Biochemist: The target is UPF0342 protein AXF21_01340, or one domain of it: MNVYDTAHNLANAIKESQEYKDYAALKEKIDANPELSGMMKDFESKQLDLQTRQMVGEEVTEDAQKTVQELYAIVMKDPSAAAYLQAQMRFSIMMNDVYKILGDAMGIGNPQ

The starting antibody Fv is: VH: EVTLKESGPALVKPTQTLTLTCTFSGFSLDTPGGGVGWIRQPPGKALEWLANILSNDGKHYNPSLKNRLTISKDTSKNQVVLTMTNMDPVDTATYYCARANRIAPLVWGQGTMVTVSS VL: DIQMTQSPSSLSASVGDRVTITCLASEDIGTTPAWYQQKPGKAPKLLIYATDRLLSGVPSRFSGSGSGTDYTLTISSLQPEDFATYYCQQMWNWIATFGGGTKVEIK

Folding the sequences together gives this model.
Amino acid sequence: MNVYDTAHNLANAIKESQEYKDYAALKEKIDANPELSGMMKDFESKQLDLQTRQMVGEEVTEDAQKTVQELYAIVMKDPSAAAYLQAQMRFSIMMNDVYKILGDAMGIGNPQ
Amino acid sequence: EVTLKESGPALVKPTQTLTLTCTFSGFSLDTPGGGVGWIRQPPGKALEWLANILSNDGKHYNPSLKNRLTISKDTSKNQVVLTMTNMDPVDTATYYCARANRIAPLVWGQGTMVTVSS
Amino acid sequence: DIQMTQSPSSLSASVGDRVTITCLASEDIGTTPAWYQQKPGKAPKLLIYATDRLLSGVPSRFSGSGSGTDYTLTISSLQPEDFATYYCQQMWNWIATFGGGTKVEIK
């Protein structure tokens, strides 16, 4: 079994995971609701904007932080949106673990 | 204040492997949603993206250079390392590292000039 | 693979001129493009991200616009410090592509 066959097996295992299935199904549900999809995109855009300005070293205003927090609270009132954000987090944690396993394997034999 | 600094050899012979180190301060690679990227610029030419490494150890490579590039990080030293194999005179360029998120390289190092010649 | 075609490749202008730089994407890239300014011997400096969002400290004479495949950087009244090379940039799935650059020179 070569590396590429094994990489495909890993990709299939990820796609069969409960974490991916939950995330994918909820994303589809969100995308099918134009109002909710629009609210989610607005939240994600503002969150990314806040992150970007912080990463370049800009001082972000309290108003900008409050806007993101308020929009998050509104989005979380919808059960599907709340479930989606939780599923996104769980899938992200799983993918971090997969990347860590691959990274640690590449370090096998490194005395550090 | 976020700063990044590239280090490595100024001169490399054809076929040799280039190893560049990005040492940074003012942030940690433990922060989710972010990473460090490498970009090069041949003299008088356009910017060319090379690779990214993310806080979750996700890695992305320029498809035209994928076979030649390896990126890694040492979070404890605040360092990212780029290795590029089989160097050629056309790889002569200034090499930059940059703090990046999923939309852009954001804060750049000063760059380091690497010349590939016999 | 998304290509960014930047035009013009160079232009000559006088202080006070309105300058427009265009970037065409080979595919619809949404509203993600960034714009950089680079002076000789210096690293690129981010001016605008997400099509039209200026960083703090970037003069208000700089603006970005566009959608789909067509994006524009505008300098409303060119100043002496604005003579530089400008690059557009997009990122899709952590793969970045830069335009070929536009050199803005003194007329």

Where do they meet?

Structural biologist: All structures and outcomes here are predicted by computation rather than measured. HC and LC mark the antibody's heavy and light chains, each numbered sequentially. CDR-H3 covers a helical target patch of L48, T52, M55 and V56. CDR-L2 and its neighboring framework meet target D49, R53 and E58, while CDR-H2 reaches target N96 and Y99.

Biochemist: Take G to N at HC position 33 with V to F at HC position 107. The glycine grazes target Q51, and the valine rests against target V56. Is this variant a downgrade?

Structural biologist: Yes, a large predicted downgrade, so the start remains the parent sequence. No reliable pose emerges. Phenylalanine may crowd a site that fits valine, or the loop may need glycine's flexibility.

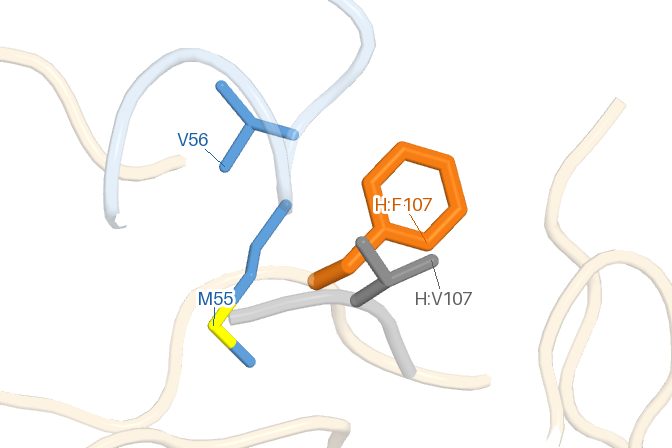
V to F at HC position 107 is shown near target M55 and V56, with the old side chain gray, the new one orange and target residues blue. Throughout, dashed lines are the polar contacts of just the one model drawn; the description keeps to bonds found in a majority of the models.

Biochemist: LC R53 forms a salt bridge with target D49 and a hydrogen bond with target S45; LC L55 touches target V56. Describe the effect of R to S at position 53 with L to Q at position 55.

Structural biologist: Predicted affinity falls sharply, and the antibody cannot be placed with confidence. Losing a charge pair, making a hydrophobic contact polar, or both could be responsible.

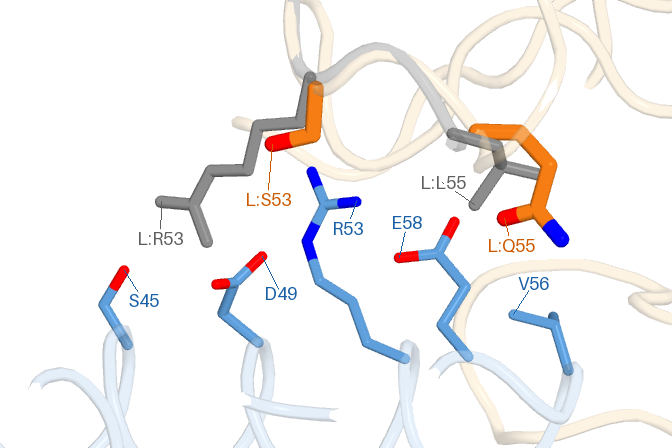
R to S at LC position 53 and L to Q at LC position 55 are overlaid on the parent's pose near target S45, D49 and V56.

Biochemist: HC L106 lies against target T52, M55 and V56, and LC Y49 hydrogen-bonds to target D49 and R53. True or false: L to Y at HC position 106 with Y to Q at LC position 49 favors binding.

Structural biologist: False; it strongly disfavors predicted binding, leaving no dependable pose. Tyrosine may be too bulky for leucine's place, though the changes cannot be separated here.

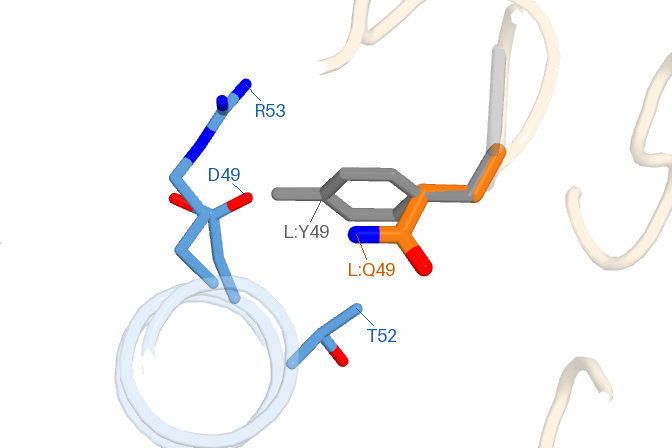
Y to Q at LC position 49 is overlaid on the parent's pose beside target D49, T52 and R53.

Biochemist: HC G58 skims target Y99, and LC R53 pairs with target D49. Up, down or flat: binding after G to E at HC position 58 and R to K at LC position 53?

Structural biologist: Up, as predicted, and this becomes the parent sequence. HC E58 settles against target Y99, which HC N56 stops leaning on, while LC K53 only brushes target D49 and R53. Giving position 58 a side chain to meet the ring plausibly helps.

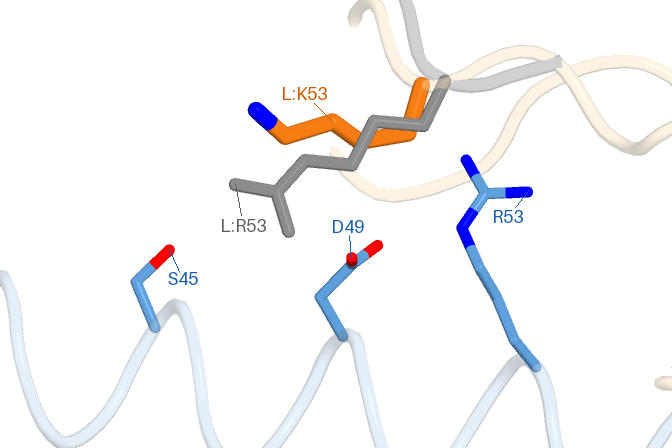
R to K at LC position 53 is shown with target S45, D49 and R53.

Biochemist: HC I103, in CDR-H3, touches target L48. Would I to V at position 103 outcompete the parent sequence?

Structural biologist: Plausibly not; they are modelled as evenly matched, and isoleucine stays. Valine still reaches target L48, so the extra methyl group seems dispensable.

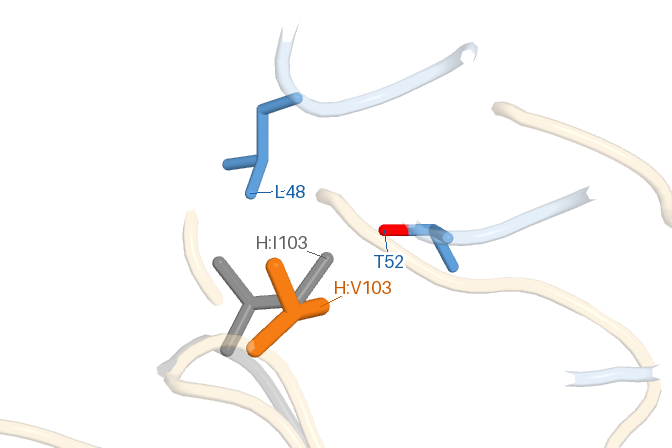
I to V at HC position 103 is shown with target L48 and T52.

Biochemist: Consider G to D at LC position 30 with Y to S at LC position 49. The CDR-L1 glycine has no lasting target contact; the framework tyrosine lies against target D49, T52 and R53. Is that a downgrade?

Structural biologist: No, a predicted upgrade, and both changes carry forward. LC D30 makes no stable contact, and LC S49 merely grazes target T52. The tyrosine's hydrogen bonds disappear, as does the one from the HC P32 backbone to target Q51. The contacts do not explain this gain.

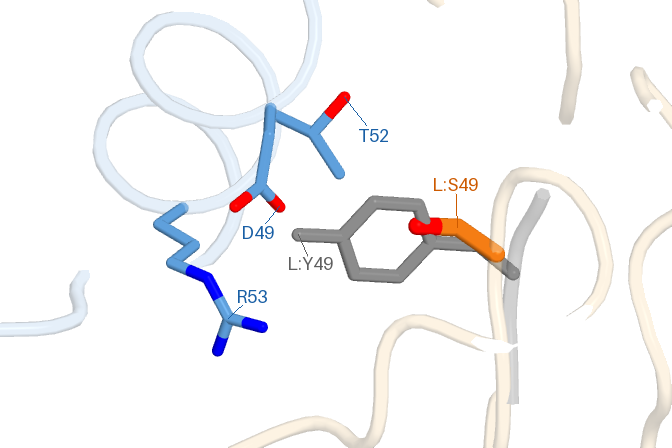
Y to S at LC position 49 is shown with target D49, T52 and R53.

Biochemist: Describe the effect of P to L at HC position 105, a CDR-H3 residue without consistent target contact.

Structural biologist: Predicted affinity holds steady, and proline stays. Leucine finds no partner either, which may be why it matters little, although HC L106 loses its contact with target T52.

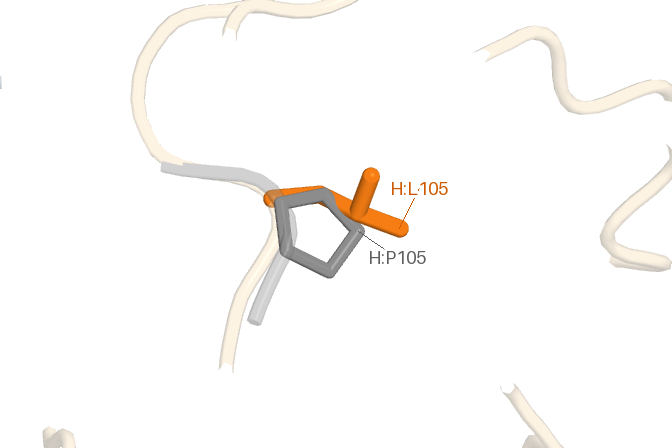
P to L at HC position 105 is shown with no target residue close enough to draw.

Biochemist: HC K59, in CDR-H2, also lacks a regular target partner. True or false: K to H at position 59 favors binding.

Structural biologist: True, in the prediction, and this becomes the parent sequence. Histidine rests on target I108, while HC D57 gains a salt bridge to target K100 and contact with target G103. A compact ring probably suits that hydrophobic loop residue better than a charged lysine does.

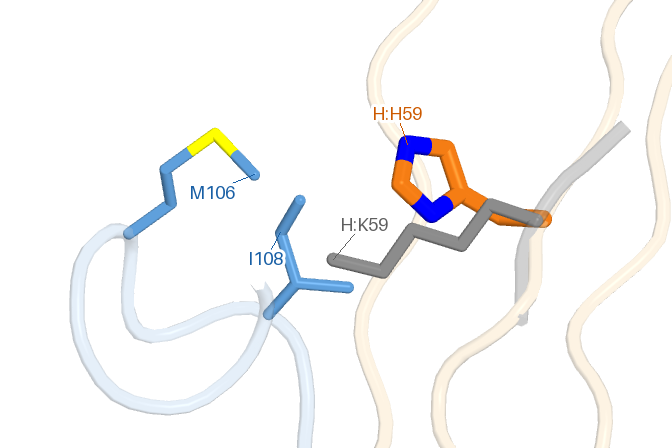
K to H at HC position 59 is shown with target M106 and I108.

Biochemist: So HC E58 meets target Y99 and HC H59 meets target I108. Up, down or flat after E to L at position 58 with H to K at position 59?

Structural biologist: Predicted binding is down. Leucine still meets target Y99, but lysine leaves target I108 and only skims G109 and N110. HC G33, N56 and D57 also lose contacts. Undoing the helpful histidine likely contributes; leucine's share is unclear.

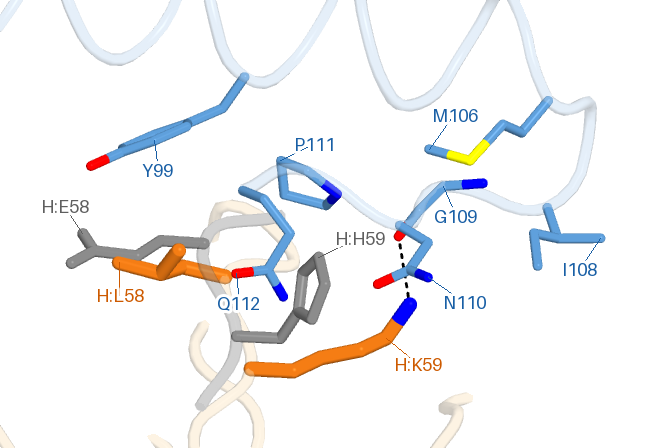
E to L at HC position 58 and H to K at HC position 59 are shown with target Y99, I108, G109 and N110.

Biochemist: Would E to G at HC position 58 alone, removing the side chain against target Y99, outcompete the parent sequence?

Structural biologist: No, it is expected to lose. Glycine scarcely reaches the ring. Backbone hydrogen bonds from HC G33 to target Q51 and HC K73 to target N110 go too, as does HC D57's contact with target G103. Glutamate may steady this whole region.

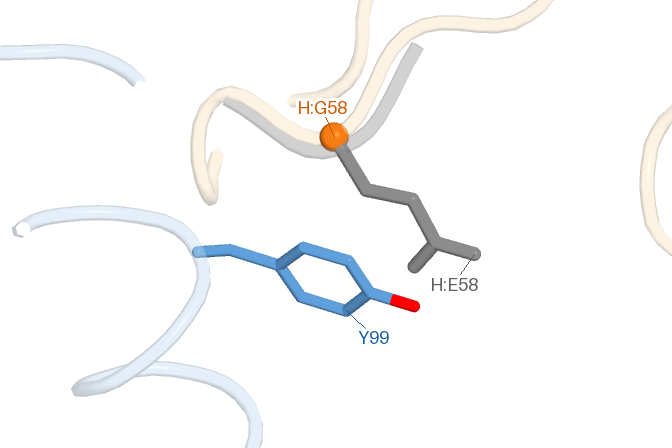
E to G at HC position 58 is shown with target Y99.

Biochemist: Now pair E to G at HC position 58 with L to A at HC position 106, where leucine spans target T52, M55 and V56. Is that a downgrade from the parent sequence?

Structural biologist: Yes, a large predicted one. Both small residues hardly reach their partners, and HC D57 loses its salt bridge to target K100. The fall exceeds that with glycine alone, suggesting that leucine's hydrophobic coverage matters.

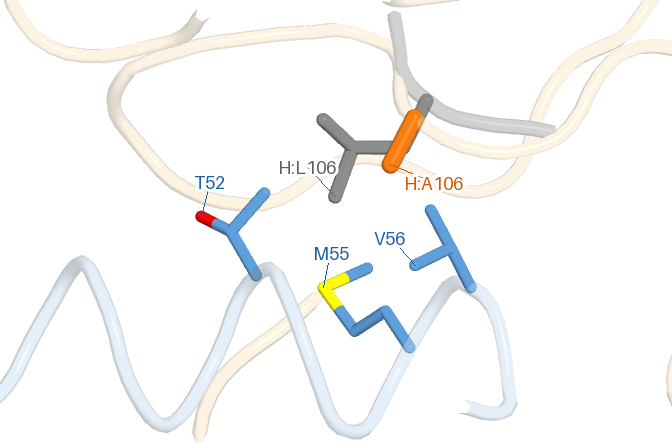
L to A at HC position 106 is shown with target T52, M55 and V56.

Biochemist: HC N56 hydrogen-bonds to target N96 and touches target Y99; HC I103 meets target L48. Describe the effect of N to T at position 56 with I to M at position 103.

Structural biologist: Predicted affinity falls steeply, with no trustworthy pose. Threonine may be too short to replace the amide's hydrogen bond, though methionine could also fit poorly.

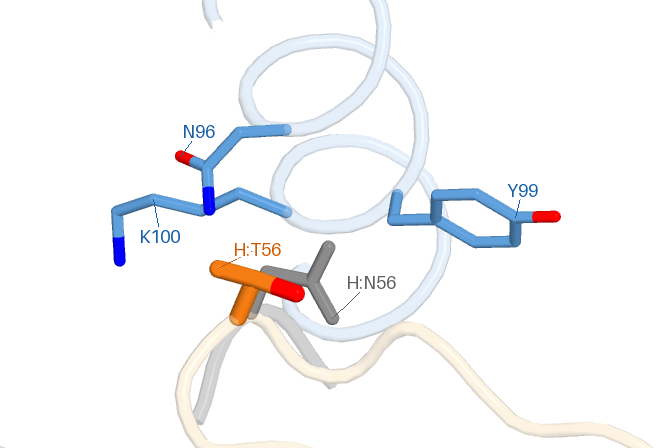
N to T at HC position 56 is shown with target N96, Y99 and K100.

Biochemist: HC R102 leans on target L48, and HC L106 on target T52, M55 and V56. True or false: R to Y at position 102 with L to E at position 106 favors binding.

Structural biologist: False; predicted binding is far weaker, and the placement is uncertain. Burying glutamate against methionine and valine is probably costly, but tyrosine may contribute too.

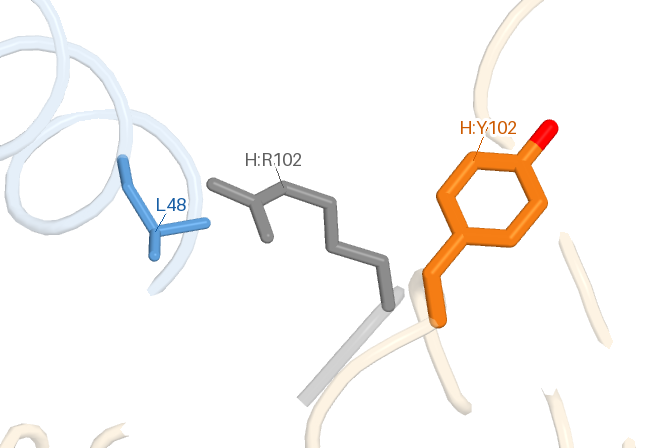
R to Y at HC position 102 is overlaid on the parent's pose beside target L48.

Biochemist: HC D57 pairs with target K100 but sits near the like-charged target D104; LC K53 now rests against target D49. Up, down or flat after D to Y at HC position 57 with K to S at LC position 53?

Structural biologist: Down, by prediction. Tyrosine touches target K100, G103, I108 and G109, and serine hydrogen-bonds to target D49 and R53. However, the salt bridge goes, and HC K73 and T75 lose contacts with the target loop. The added contacts may not repay the loss of complementary charges.

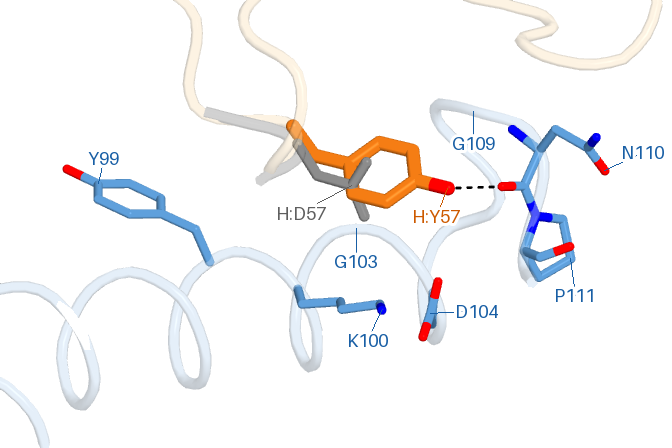
D to Y at HC position 57 is shown with target K100, G103, D104 and G109.

Biochemist: LC L54 hydrogen-bonds to target R53 through its backbone. Would L to R at position 54 outcompete the parent sequence?

Structural biologist: Plausibly not; predicted binding is about equal, so leucine stays. The bond survives, presumably because it needs no particular side chain, though LC L55 slips off target V56.

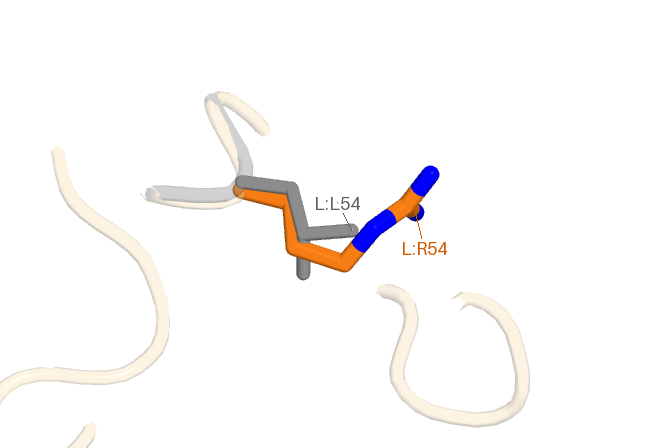
L to R at LC position 54 is shown with no target residue close enough to draw.

Biochemist: LC S56 touches target E58 and bonds to it through the backbone. Is S to T at position 56 a downgrade?

Structural biologist: No, essentially a lateral move in predicted binding, and serine stays. Threonine keeps those contacts and adds a hydrogen bond to target E58, perhaps offset by bonds that HC K73 and T75 lose to target N110.

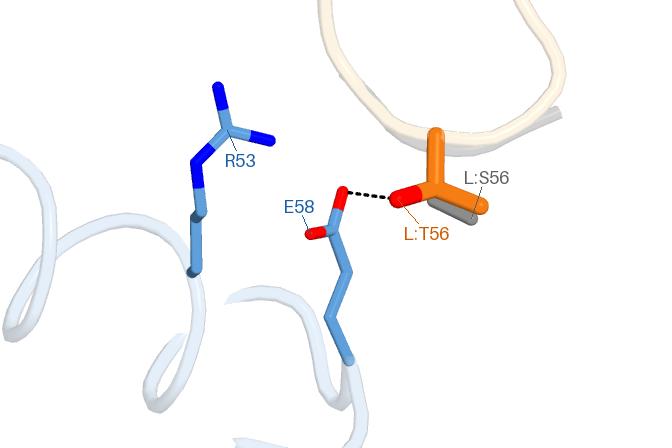
S to T at LC position 56 is shown with target R53 and E58.

Biochemist: HC N56 bonds to target N96, and HC D57 pairs with target K100. Describe the effect of N to R at position 56 with D to L at position 57.

Structural biologist: Predicted affinity falls greatly, and no convincing pose remains. Removing an acid while adding a positive charge near target K100 probably spoils the electrostatic match.

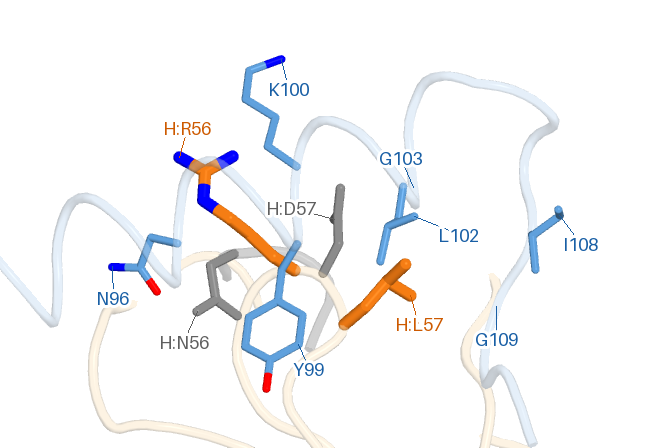
N to R at HC position 56 and D to L at HC position 57 are shown with target N96, Y99, K100 and G103.

Biochemist: Which design comes out best overall?

Structural biologist: The one carrying HC E58 and H59 with LC D30, S49 and K53. It has a confidently modelled interface and is predicted to bind far better than the start: VH: EVTLKESGPALVKPTQTLTLTCTFSGFSLDTPGGGVGWIRQPPGKALEWLANILSNDEHHYNPSLKNRLTISKDTSKNQVVLTMTNMDPVDTATYYCARANRIAPLVWGQGTMVTVSS VL: DIQMTQSPSSLSASVGDRVTITCLASEDIDTTPAWYQQKPGKAPKLLISATDKLLSGVPSRFSGSGSGTDYTLTISSLQPEDFATYYCQQMWNWIATFGGGTKVEIK

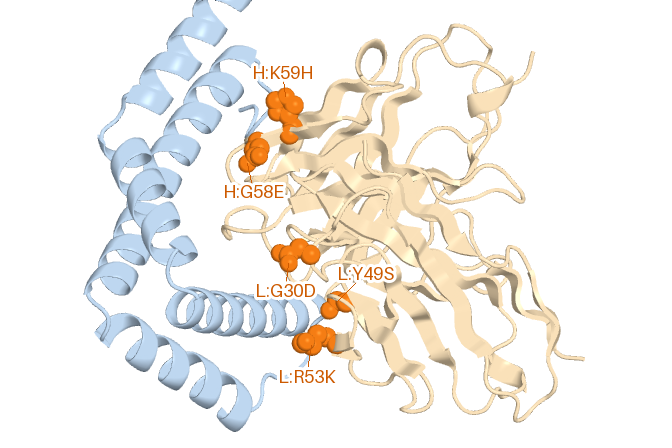
The whole final complex shows the target pale blue and the antibody pale orange, with side chains that differ from the start as orange spheres.

Biochemist: What does this target want from a binder?

Structural biologist: The predictions favor hydrophobic coverage of target L48, M55 and V56. That means leucine at HC position 106, supported by HC V107, LC L55, and isoleucine or valine at HC position 103. Around target N96, Y99, K100 and I108, they favor a CDR-H2 with an amide at HC position 56, an acid at 57, glutamate at 58 and histidine at 59. The last two have support from single changes.

LC positions 54 and 56, which bond through the backbone, tolerate the substitutions tried, and LC position 49 need not be aromatic. The predictions argue against glycine at HC position 58 and lysine at 59. On evidence from paired changes, they also favor avoiding serine at LC position 53, replacements for HC N56 or D57, and tiny, charged or aromatic residues at HC position 106.